# Designing a minibinder against an actinomycete GXWXG protein

The starting design is a 68-residue minibinder that meets its target, a GXWXG protein from Actinomycetes, with a strand, a loop and a helix. All structures and binding effects described here come from computation, and none has been measured in the laboratory.

Target sequence: MEYEKAQLRFSELREEPDDVSAEELDEIWAALPTVRVEEIIGQWRGDVFNTGHTLNDQLRLIKWHGKTFVSPKEAKPLVCRDKSGQLYSNTALGKGEASLWMVEFRGETTATMVYDGQPIFDHFKKVDENTLFGIMNGKHIHDEGPFVYFALDRE

Starting design: MSDDNFTATMTIRISRNGDGRLTVRLLELEIPDDVSLEQYEAAQVALFELAQPVIDAAREINRREAAR

The two are predicted to dock like this:
């Protein structure tokens, strides 16, 4: 799959209300460039692909807004809105926060966010300068089926 | 006082789909707006931890039935 077609399909699949194919998402992932930790520093608004993973319900229910990467050792994976609509880092559900590393995944070394207190880590690839494609991996993530797939838009 | 008292609820749906598999959906999470952030987060953690065995049980039933 060509890079430009992968970008288009990524955008189209974000709009699908259900039944998004993990296999097609994996084809898109393979066509995207890797990204370095220093390239992803900043604030990111997120949403999930509707592949049916139960974690998608959980993210919606906690009013997940996105992720904020302050530095390699200060990453906030669960920036949520509180009762007044203000953003905060939900460290209770996250069991802490996270850090950023270059990690090999599927034969490629790319920026990866590692949770401080859970066996969960998110790999990223670059859709464009303002858009990341994320795959959540971890010890038990596959127990429910495919990975959790998500998009991040730079704010 | 009882100013720390509140009710938090979660709605969970278990359905058997057309393909015969059990699906678990977490539909609603209601936590009062007037609790502290600490209480709000504690309720989230507690309710999601209570939901996990339901998710795990549905997964195990699906696994066993697929093996028949």
């Amino acid at each position: 799959m060509e890079y430009e077609k992968a970008q288009l399909r990524f955008s189209e699949l974000r709009e699908e209300p259900d039944d998004v194919s993990a296999e097609e998402l994996d084809e898109i992932w393979a066509a995207l460039p890797t990204v370095r930790v220093e390239e992803i520093i900043g604030q990111w608004r997120g949403d999930v692909f509707n592949t049916g993973h139960t974690l998608n319900d959980q993210l919606r229910l906690i009013k997940w807004h996105g992720k904020t990467f302050v530095s390699p050792k200060e990453a906030k994976p669960l920036v949520c809105r509180d009762k007044s609509g203000q953003l905060y880092s939900n460290t209770a559900l996250g069991k802490g926060e996270a850090s950023l590393w270059m990690v090999e995944f599927r034969g490629e070394t790319t920026a990866t966010m590692v949770y401080d207190g859970q066996p969960i880590f998110d790999h990223f690839k670059k859709v464009d300068e303002n858009t990341l494609f994320g795959i959540m991996n971890g010890k038990h993530i596959h127990d429910e089926g495919p990975f959790v797939y998500f998009a991040l838009d730079r704010e | 006082m009882s100013d720390d008292n509140f009710t938090a609820t979660m709605t969970i749906r278990i359905s058997r789909n057309g393909d015969g598999r059990l699906t678990v959906r977490l539909l609603e999470l209601e936590i009062p707006d007037d609790v502290s952030l600490e209480q709000y987060e504690a309720a989230q953690v507690a309710l999601f931890e209570l939901a996990q065995p339901v998710i795990d049980a549905a997964r195990e039933i699906n696994r066993r039935e697929a093996a028949r």

On the binder's second strand, R25 forms a salt bridge with target D57, although it also lies near the positively charged R60. Binder L26 packs against T54, D57 and Q58, and its backbone hydrogen-bonds to D57 and R60. The backbone of binder L27 also bonds to R60, and L29 rests on target L61. In the binder's loop, D33 and V35 contact target K83.

Along the binder's helix, L37, E41, Q44 and V45 cover target Y88, N90, A92 and L93. Binder F48 sits among target Q58, L61, I62 and L93, while I55 and R59 reach target T54 and E144, respectively.

Each variant is made from, and compared with, the working design, meaning the best so far. Substitutions are always in the binder.

## E to P at position 41, V to I at 45, I to V at 55

Computed binding goes down sharply. Where E41 touches target Y88, N90 and A92, proline reaches only A92. Binder I45 loses target L93, and D33 loses K83, while V55 stays on T54. Proline also lacks a backbone NH and may disturb the helix, though its effect is not isolated.

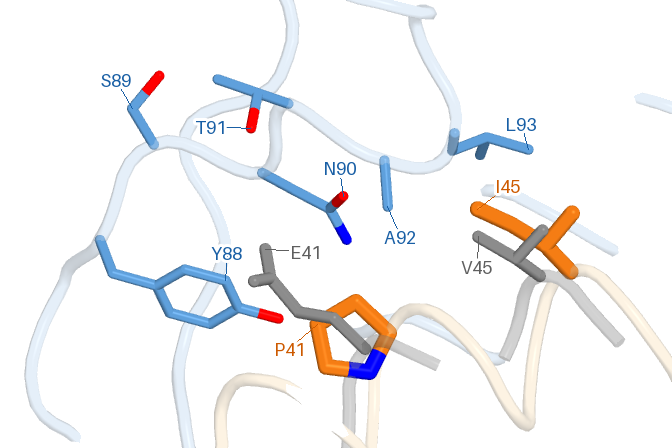
E to P at 41 and V to I at 45 beside target Y88 through L93, with old side chains gray, new ones orange and target residues blue. In every panel, a dashed line is a polar contact in that particular model; the description keeps to bonds found in a majority of the models.

## L to F at position 26, V to M at 35

This variant is expected to be a weaker binder. F26 keeps the strand's backbone bonds but trades target T54 for L61. In the loop, M35 loses the backbone bond to target K83. A new bond from binder E41 to the target's A92 backbone apparently does not compensate.

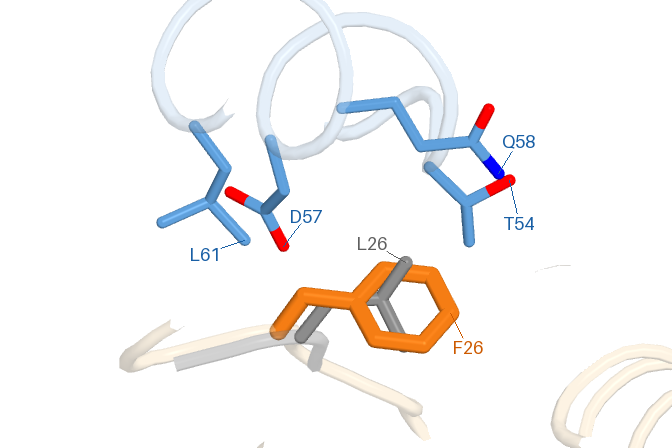
L to F at 26, with target T54, D57, Q58 and L61.

## D to E at position 33, F to M at 48

The modelled interface deteriorates. E33 still packs on target K83, but M48 loses I62, and binder E41 slips off target Y88. A flexible methionine may fill this largely hydrophobic patch less well than a flat ring.

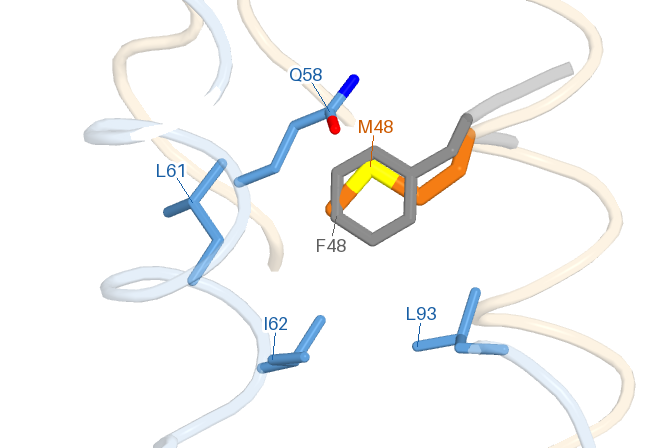
F to M at 48, with target Q58, L61, I62 and L93.

## L to Y at position 27, E to Q at 28

The pair is expected to hurt. Position 27 loses its backbone bond to target R60, and both new residues only graze L61. Binder V24 gains a backbone bond to target T54, while D33 leaves K83. Changing a side chain can thus shift contacts made by the main chain.

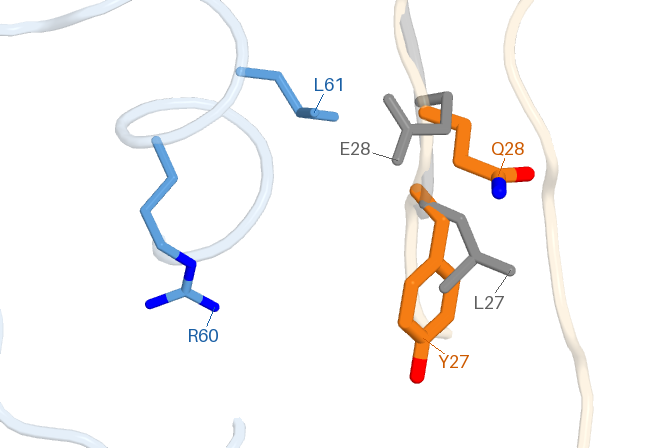
L to Y at 27 and E to Q at 28, with target R60 and L61.

## L to D at position 26, E to Y at 41

Computed binding falls steeply, and the binder cannot be placed reliably, so there are no new contacts to interpret. Aspartate could bring an unwelcome negative charge near target D57, and tyrosine could crowd Y88 and N90, but both ideas are conjecture.

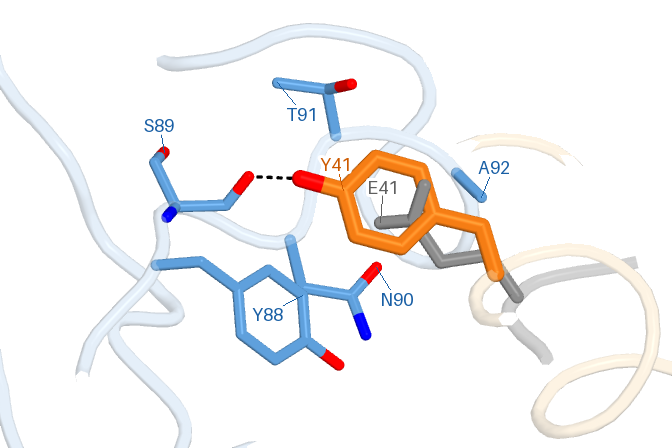
E to Y at 41, with target Y88 through A92.

## R to D at position 25, E to A at 41, Q to R at 52

A much weaker binder is expected, and its position on the target is uncertain. Plausibly, D25 turns the attraction to target D57 into repulsion, and A41 gives up packing around Y88 and N90. The original Q52 only brushes target Q58.

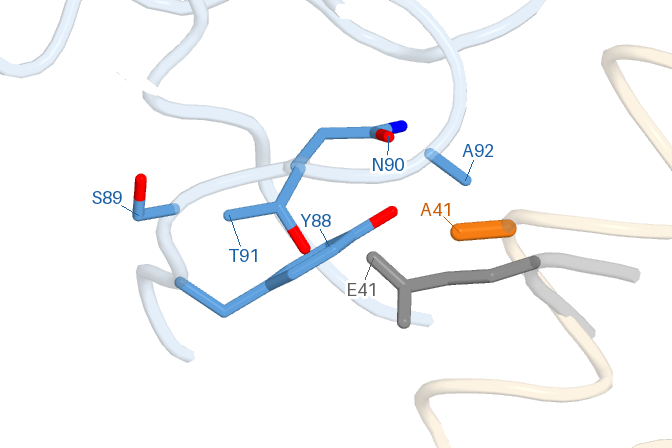
E to A at 41, with target Y88 through A92.

## R to H at position 25, L to Q at 26

Computed binding goes down. Histidine, shorter and mostly uncharged, loses the salt bridge and hardly reaches target D57. Q26 gains a hydrogen bond to the target's T54 backbone but stops packing on T54 and Q58. The new bond seems insufficient to offset these losses.

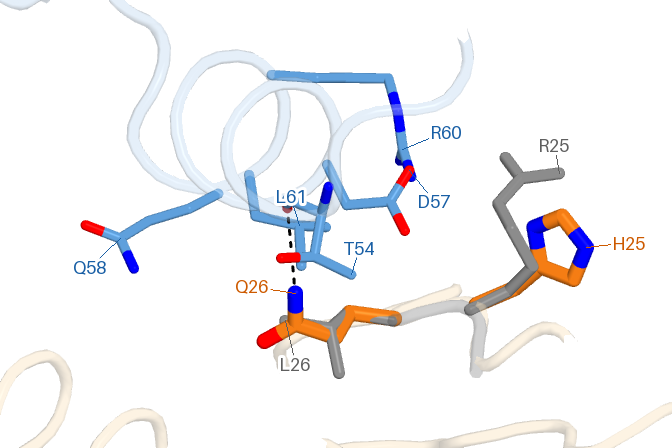
R to H at 25 and L to Q at 26, with target T54, D57, Q58, R60 and L61.

## E to D at position 41, F to R at 48, I to L at 55

The modelled interface deteriorates badly. The shorter D41 hydrogen-bonds to target Y88 but loses N90. R48 bonds to target Q58 but leaves L61 and I62, while L55 adds contact with E144. Placing a charge by the hydrophobic patch probably costs more than the new bonds return.

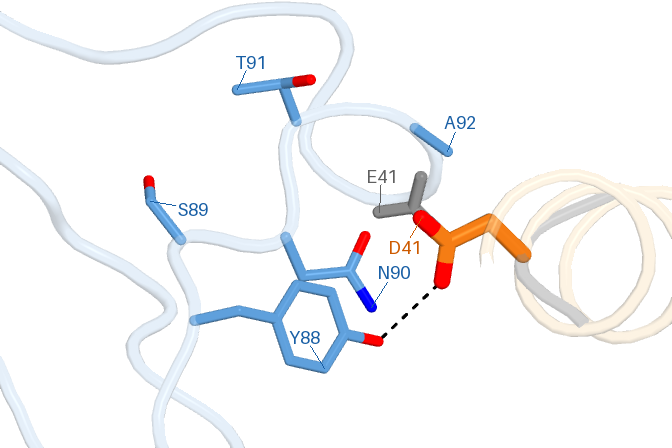
E to D at 41, with target Y88 through A92.

## E to T at position 41, F to Y at 48, R to W at 59

Computed binding stays about level. T41 retains only target Y88. Y48 loses L61 and L93, but keeps Q58 and I62 and bonds to the Q58 backbone. W59 swaps target E144 for H142 and P146, and binder V24 gains a backbone bond to T54. Gains may balance losses, and the working design is unchanged.

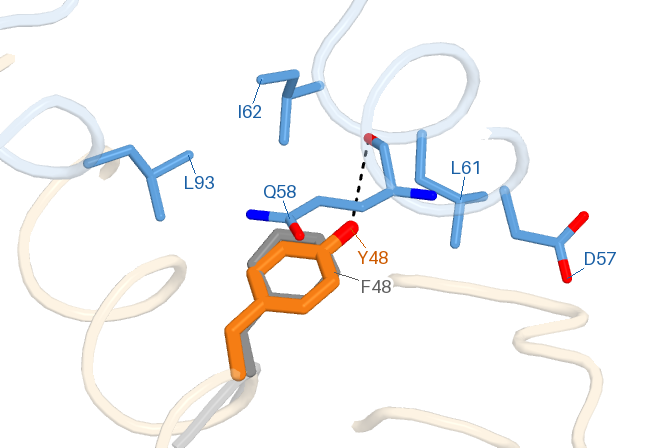
F to Y at 48, with target D57, Q58, L61, I62 and L93.

## V to A at position 24, L to W at 27, L to I at 29

These substitutions are expected to hurt considerably. W27 keeps the backbone bond to target R60, and I29 stays on L61, but A24 loses its faint contact with T54 and D57. Binder L26 gains target L61 while losing its packing and backbone bond to D57, and R25 stops packing there too. The strand's hold on D57 appears to matter.

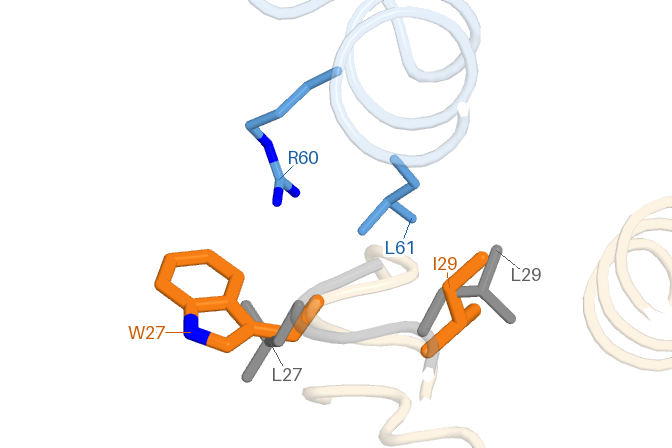
L to W at 27 and L to I at 29, with target R60 and L61.

## L to Y at position 26, F to M at 48

The expected result is a far weaker binder. Y26 preserves leucine's contacts, adds target L61 and hydrogen-bonds to Q58, whereas M48 loses L61. These modest changes do not explain so large a drop.

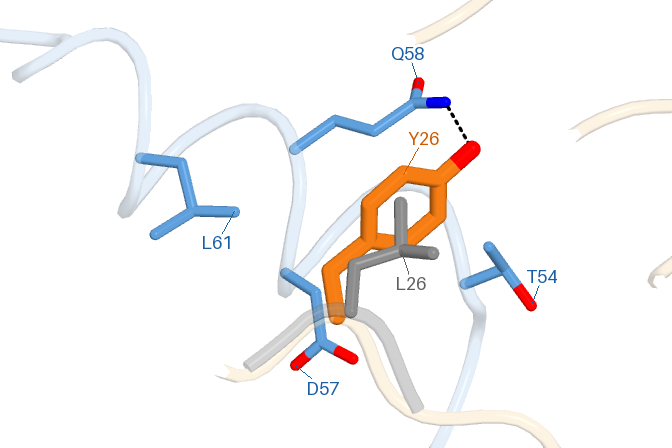
L to Y at 26, with target T54, D57, Q58 and L61.

## L to Y at position 26, L to W at 29

The modelled interface holds roughly steady, and the working design stays. Y26 again gains target L61 and a bond to Q58, though it loses T54. W29 bonds to the target's L61 backbone and reaches I62, which binder Q44 gives up. Tyrosine at 26 is therefore tolerable in this setting. The previous drop may reflect M48, or W29 may compensate here.

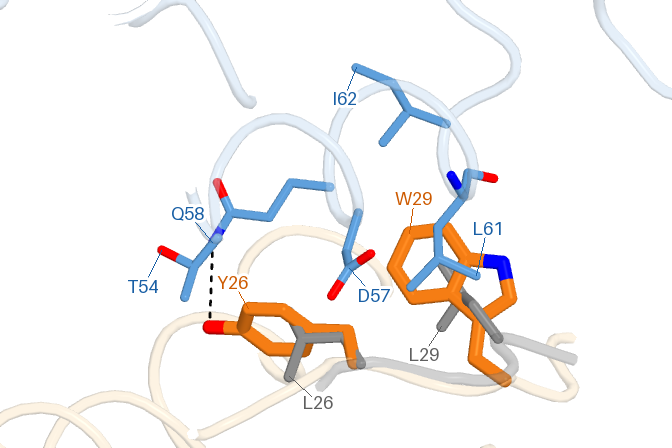
L to Y at 26 and L to W at 29, with target T54, D57, Q58, L61 and I62.

## S to R at position 36, L to I at 37, F to M at 48

Computed binding declines. R36 loses serine's slight touch on target K83, I37 loses Y88, and M48 loses I62. Every variant carrying M48 has fared worse, which suggests that the ring matters, although methionine is never tested alone.

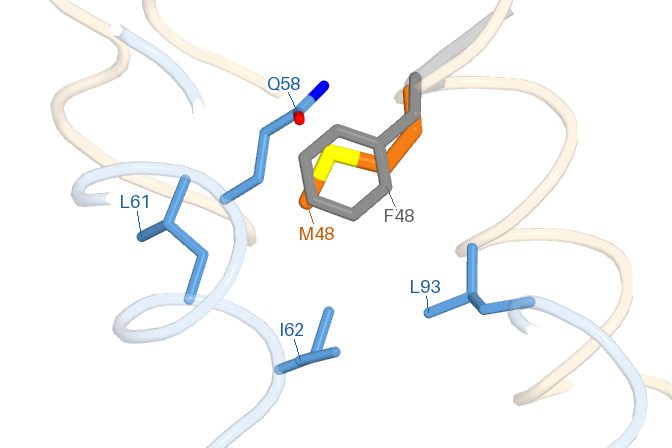
F to M at 48, with target Q58, L61, I62 and L93.

## L to Q at position 27, V to Q at 35, E to F at 41

The modelled interface deteriorates markedly. F41 keeps glutamate's packing partners, but the backbone bonds from binder positions 26 and 27 to target R60 disappear, as does that from 35 to K83. Binder L37 also leaves target Y88, while M10 gains L61. Loosening at several sites is a likely cause.

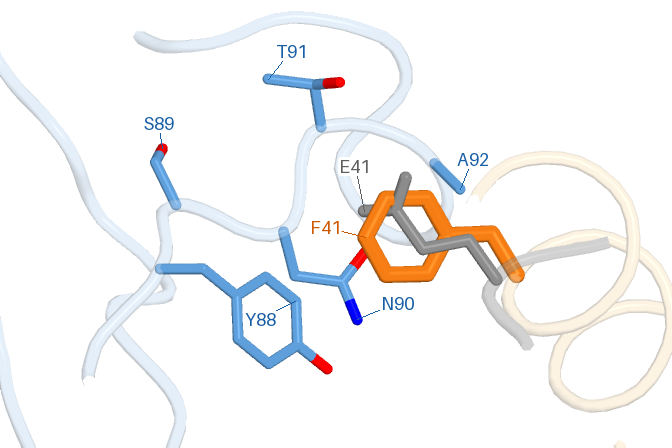
E to F at 41, with target Y88 through A92.

## E to Q at position 41, A to R at 46

Computed binding goes up. Q41 retains the packing on target Y88, N90 and A92 and adds hydrogen bonds to the T91 and A92 backbone. Glutamine has glutamate's reach without its charge, and its amide can donate hydrogen bonds as well as accept them. Position 46 makes no lasting target contact before or after, so Q41 is the likelier contributor, though this is unproven. Both substitutions enter the working design.

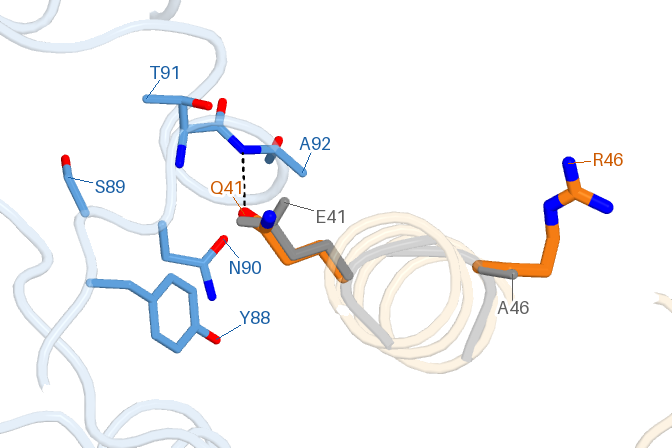
E to Q at 41 and A to R at 46, with target Y88 through A92.

## M to L at position 10, T to V at 23, R to L at 59

Together these are expected to help. L10, on the first strand, newly grazes target L61, and position 23 still has no stable target contact. L59 packs on target E144, as arginine does without forming a salt bridge. The contacts say little about the gain, although valine's preference for strands might steady the fold. All three substitutions are carried forward.

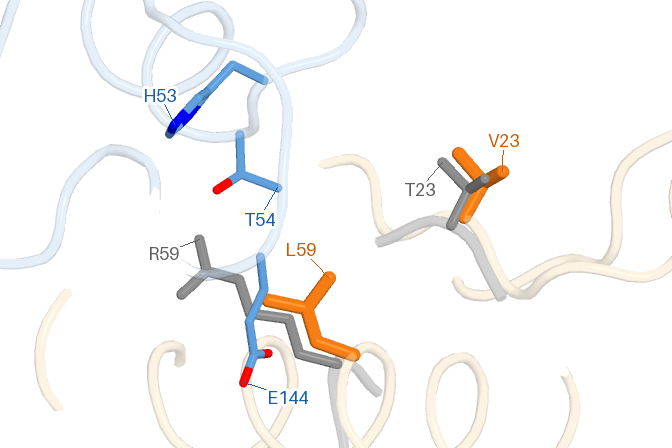
R to L at 59 and T to V at 23, with target H53, T54 and E144.

## V to E at position 35, I to E at 55

The modelled interface deteriorates. E55 keeps its packing on target T54 and adds a hydrogen bond, and binder Q41 picks up a T91 backbone bond absent from the current working design. However, E35 loses the backbone bond to target K83, just as methionine and glutamine do. Valine may help shape the loop for that bond.

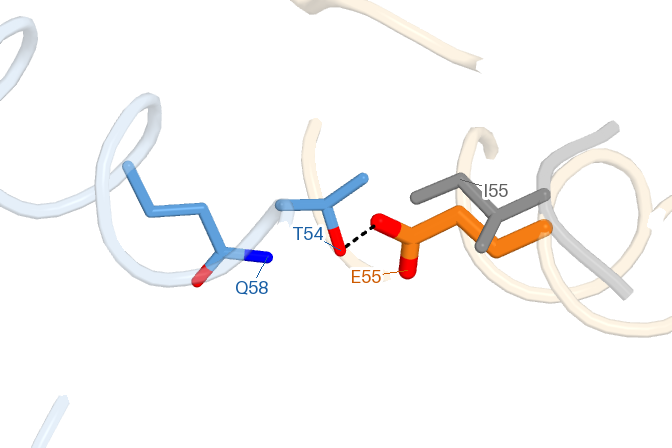
I to E at 55, with target T54 and Q58.

## R to L at position 25, L to E at 59

This combination is expected to hurt. L25 no longer brings a like charge near target R60, but it forfeits the D57 salt bridge and most of the packing. E59 loses contact with target E144, perhaps because the two acids repel.

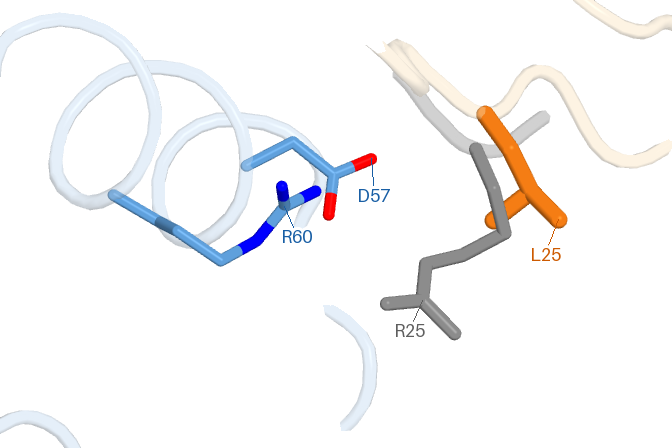
R to L at 25, with target D57 and R60.

## The final design

The best design overall carries M to L at position 10, T to V at 23, E to Q at 41, A to R at 46 and R to L at 59. It is expected to be a stronger binder than the start, and its interface is predicted with confidence.

Final design: MSDDNFTATLTIRISRNGDGRLVVRLLELEIPDDVSLEQYQAAQVRLFELAQPVIDAALEINRREAAR

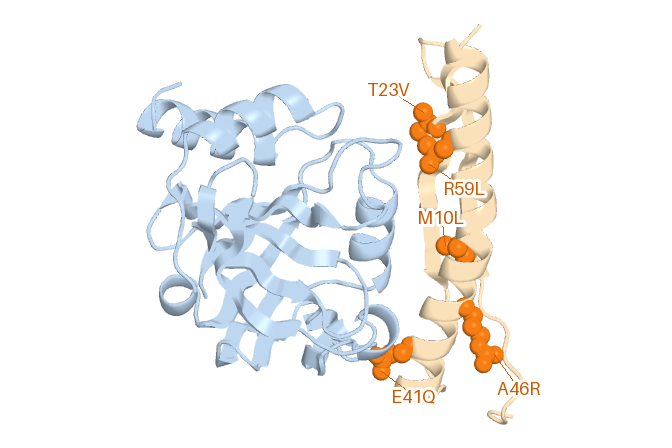
The whole final complex, with the target pale blue, the binder pale orange and side chains that differ from the start as orange spheres.

## What this target wants from a binder

Because substitutions always come in groups, preferences at single positions remain inferences. On the binder's strand, the predictions favor arginine at 25 for the salt bridge to target D57, and intact backbone bonds from 26 and 27 to D57 and R60. Leucines at 26, 27 and 29 suit this arrangement, though Y26 with W29 is tolerated. In the loop, they favor valine at 35, whose backbone bonds to target K83.

On the binder's helix, the predictions favor leucine at 37 against target Y88, and glutamine at 41 to pack around N90 and bond to the A92 backbone. Binder Q44, bonded to N90, and V45 stay beside it. Position 48 appears to need an aromatic ring, with phenylalanine spanning target Q58, L61, I62 and L93. Isoleucine at 55 and leucine at 59 supply nonpolar packing on target T54 and E144.

The predictions argue against giving up R25 or V35, against methionine or arginine at 48, and against proline or bulky rings at 41. Acids facing target D57 or E144 also look unfavorable, as does buying a new hydrogen bond at the cost of hydrophobic packing.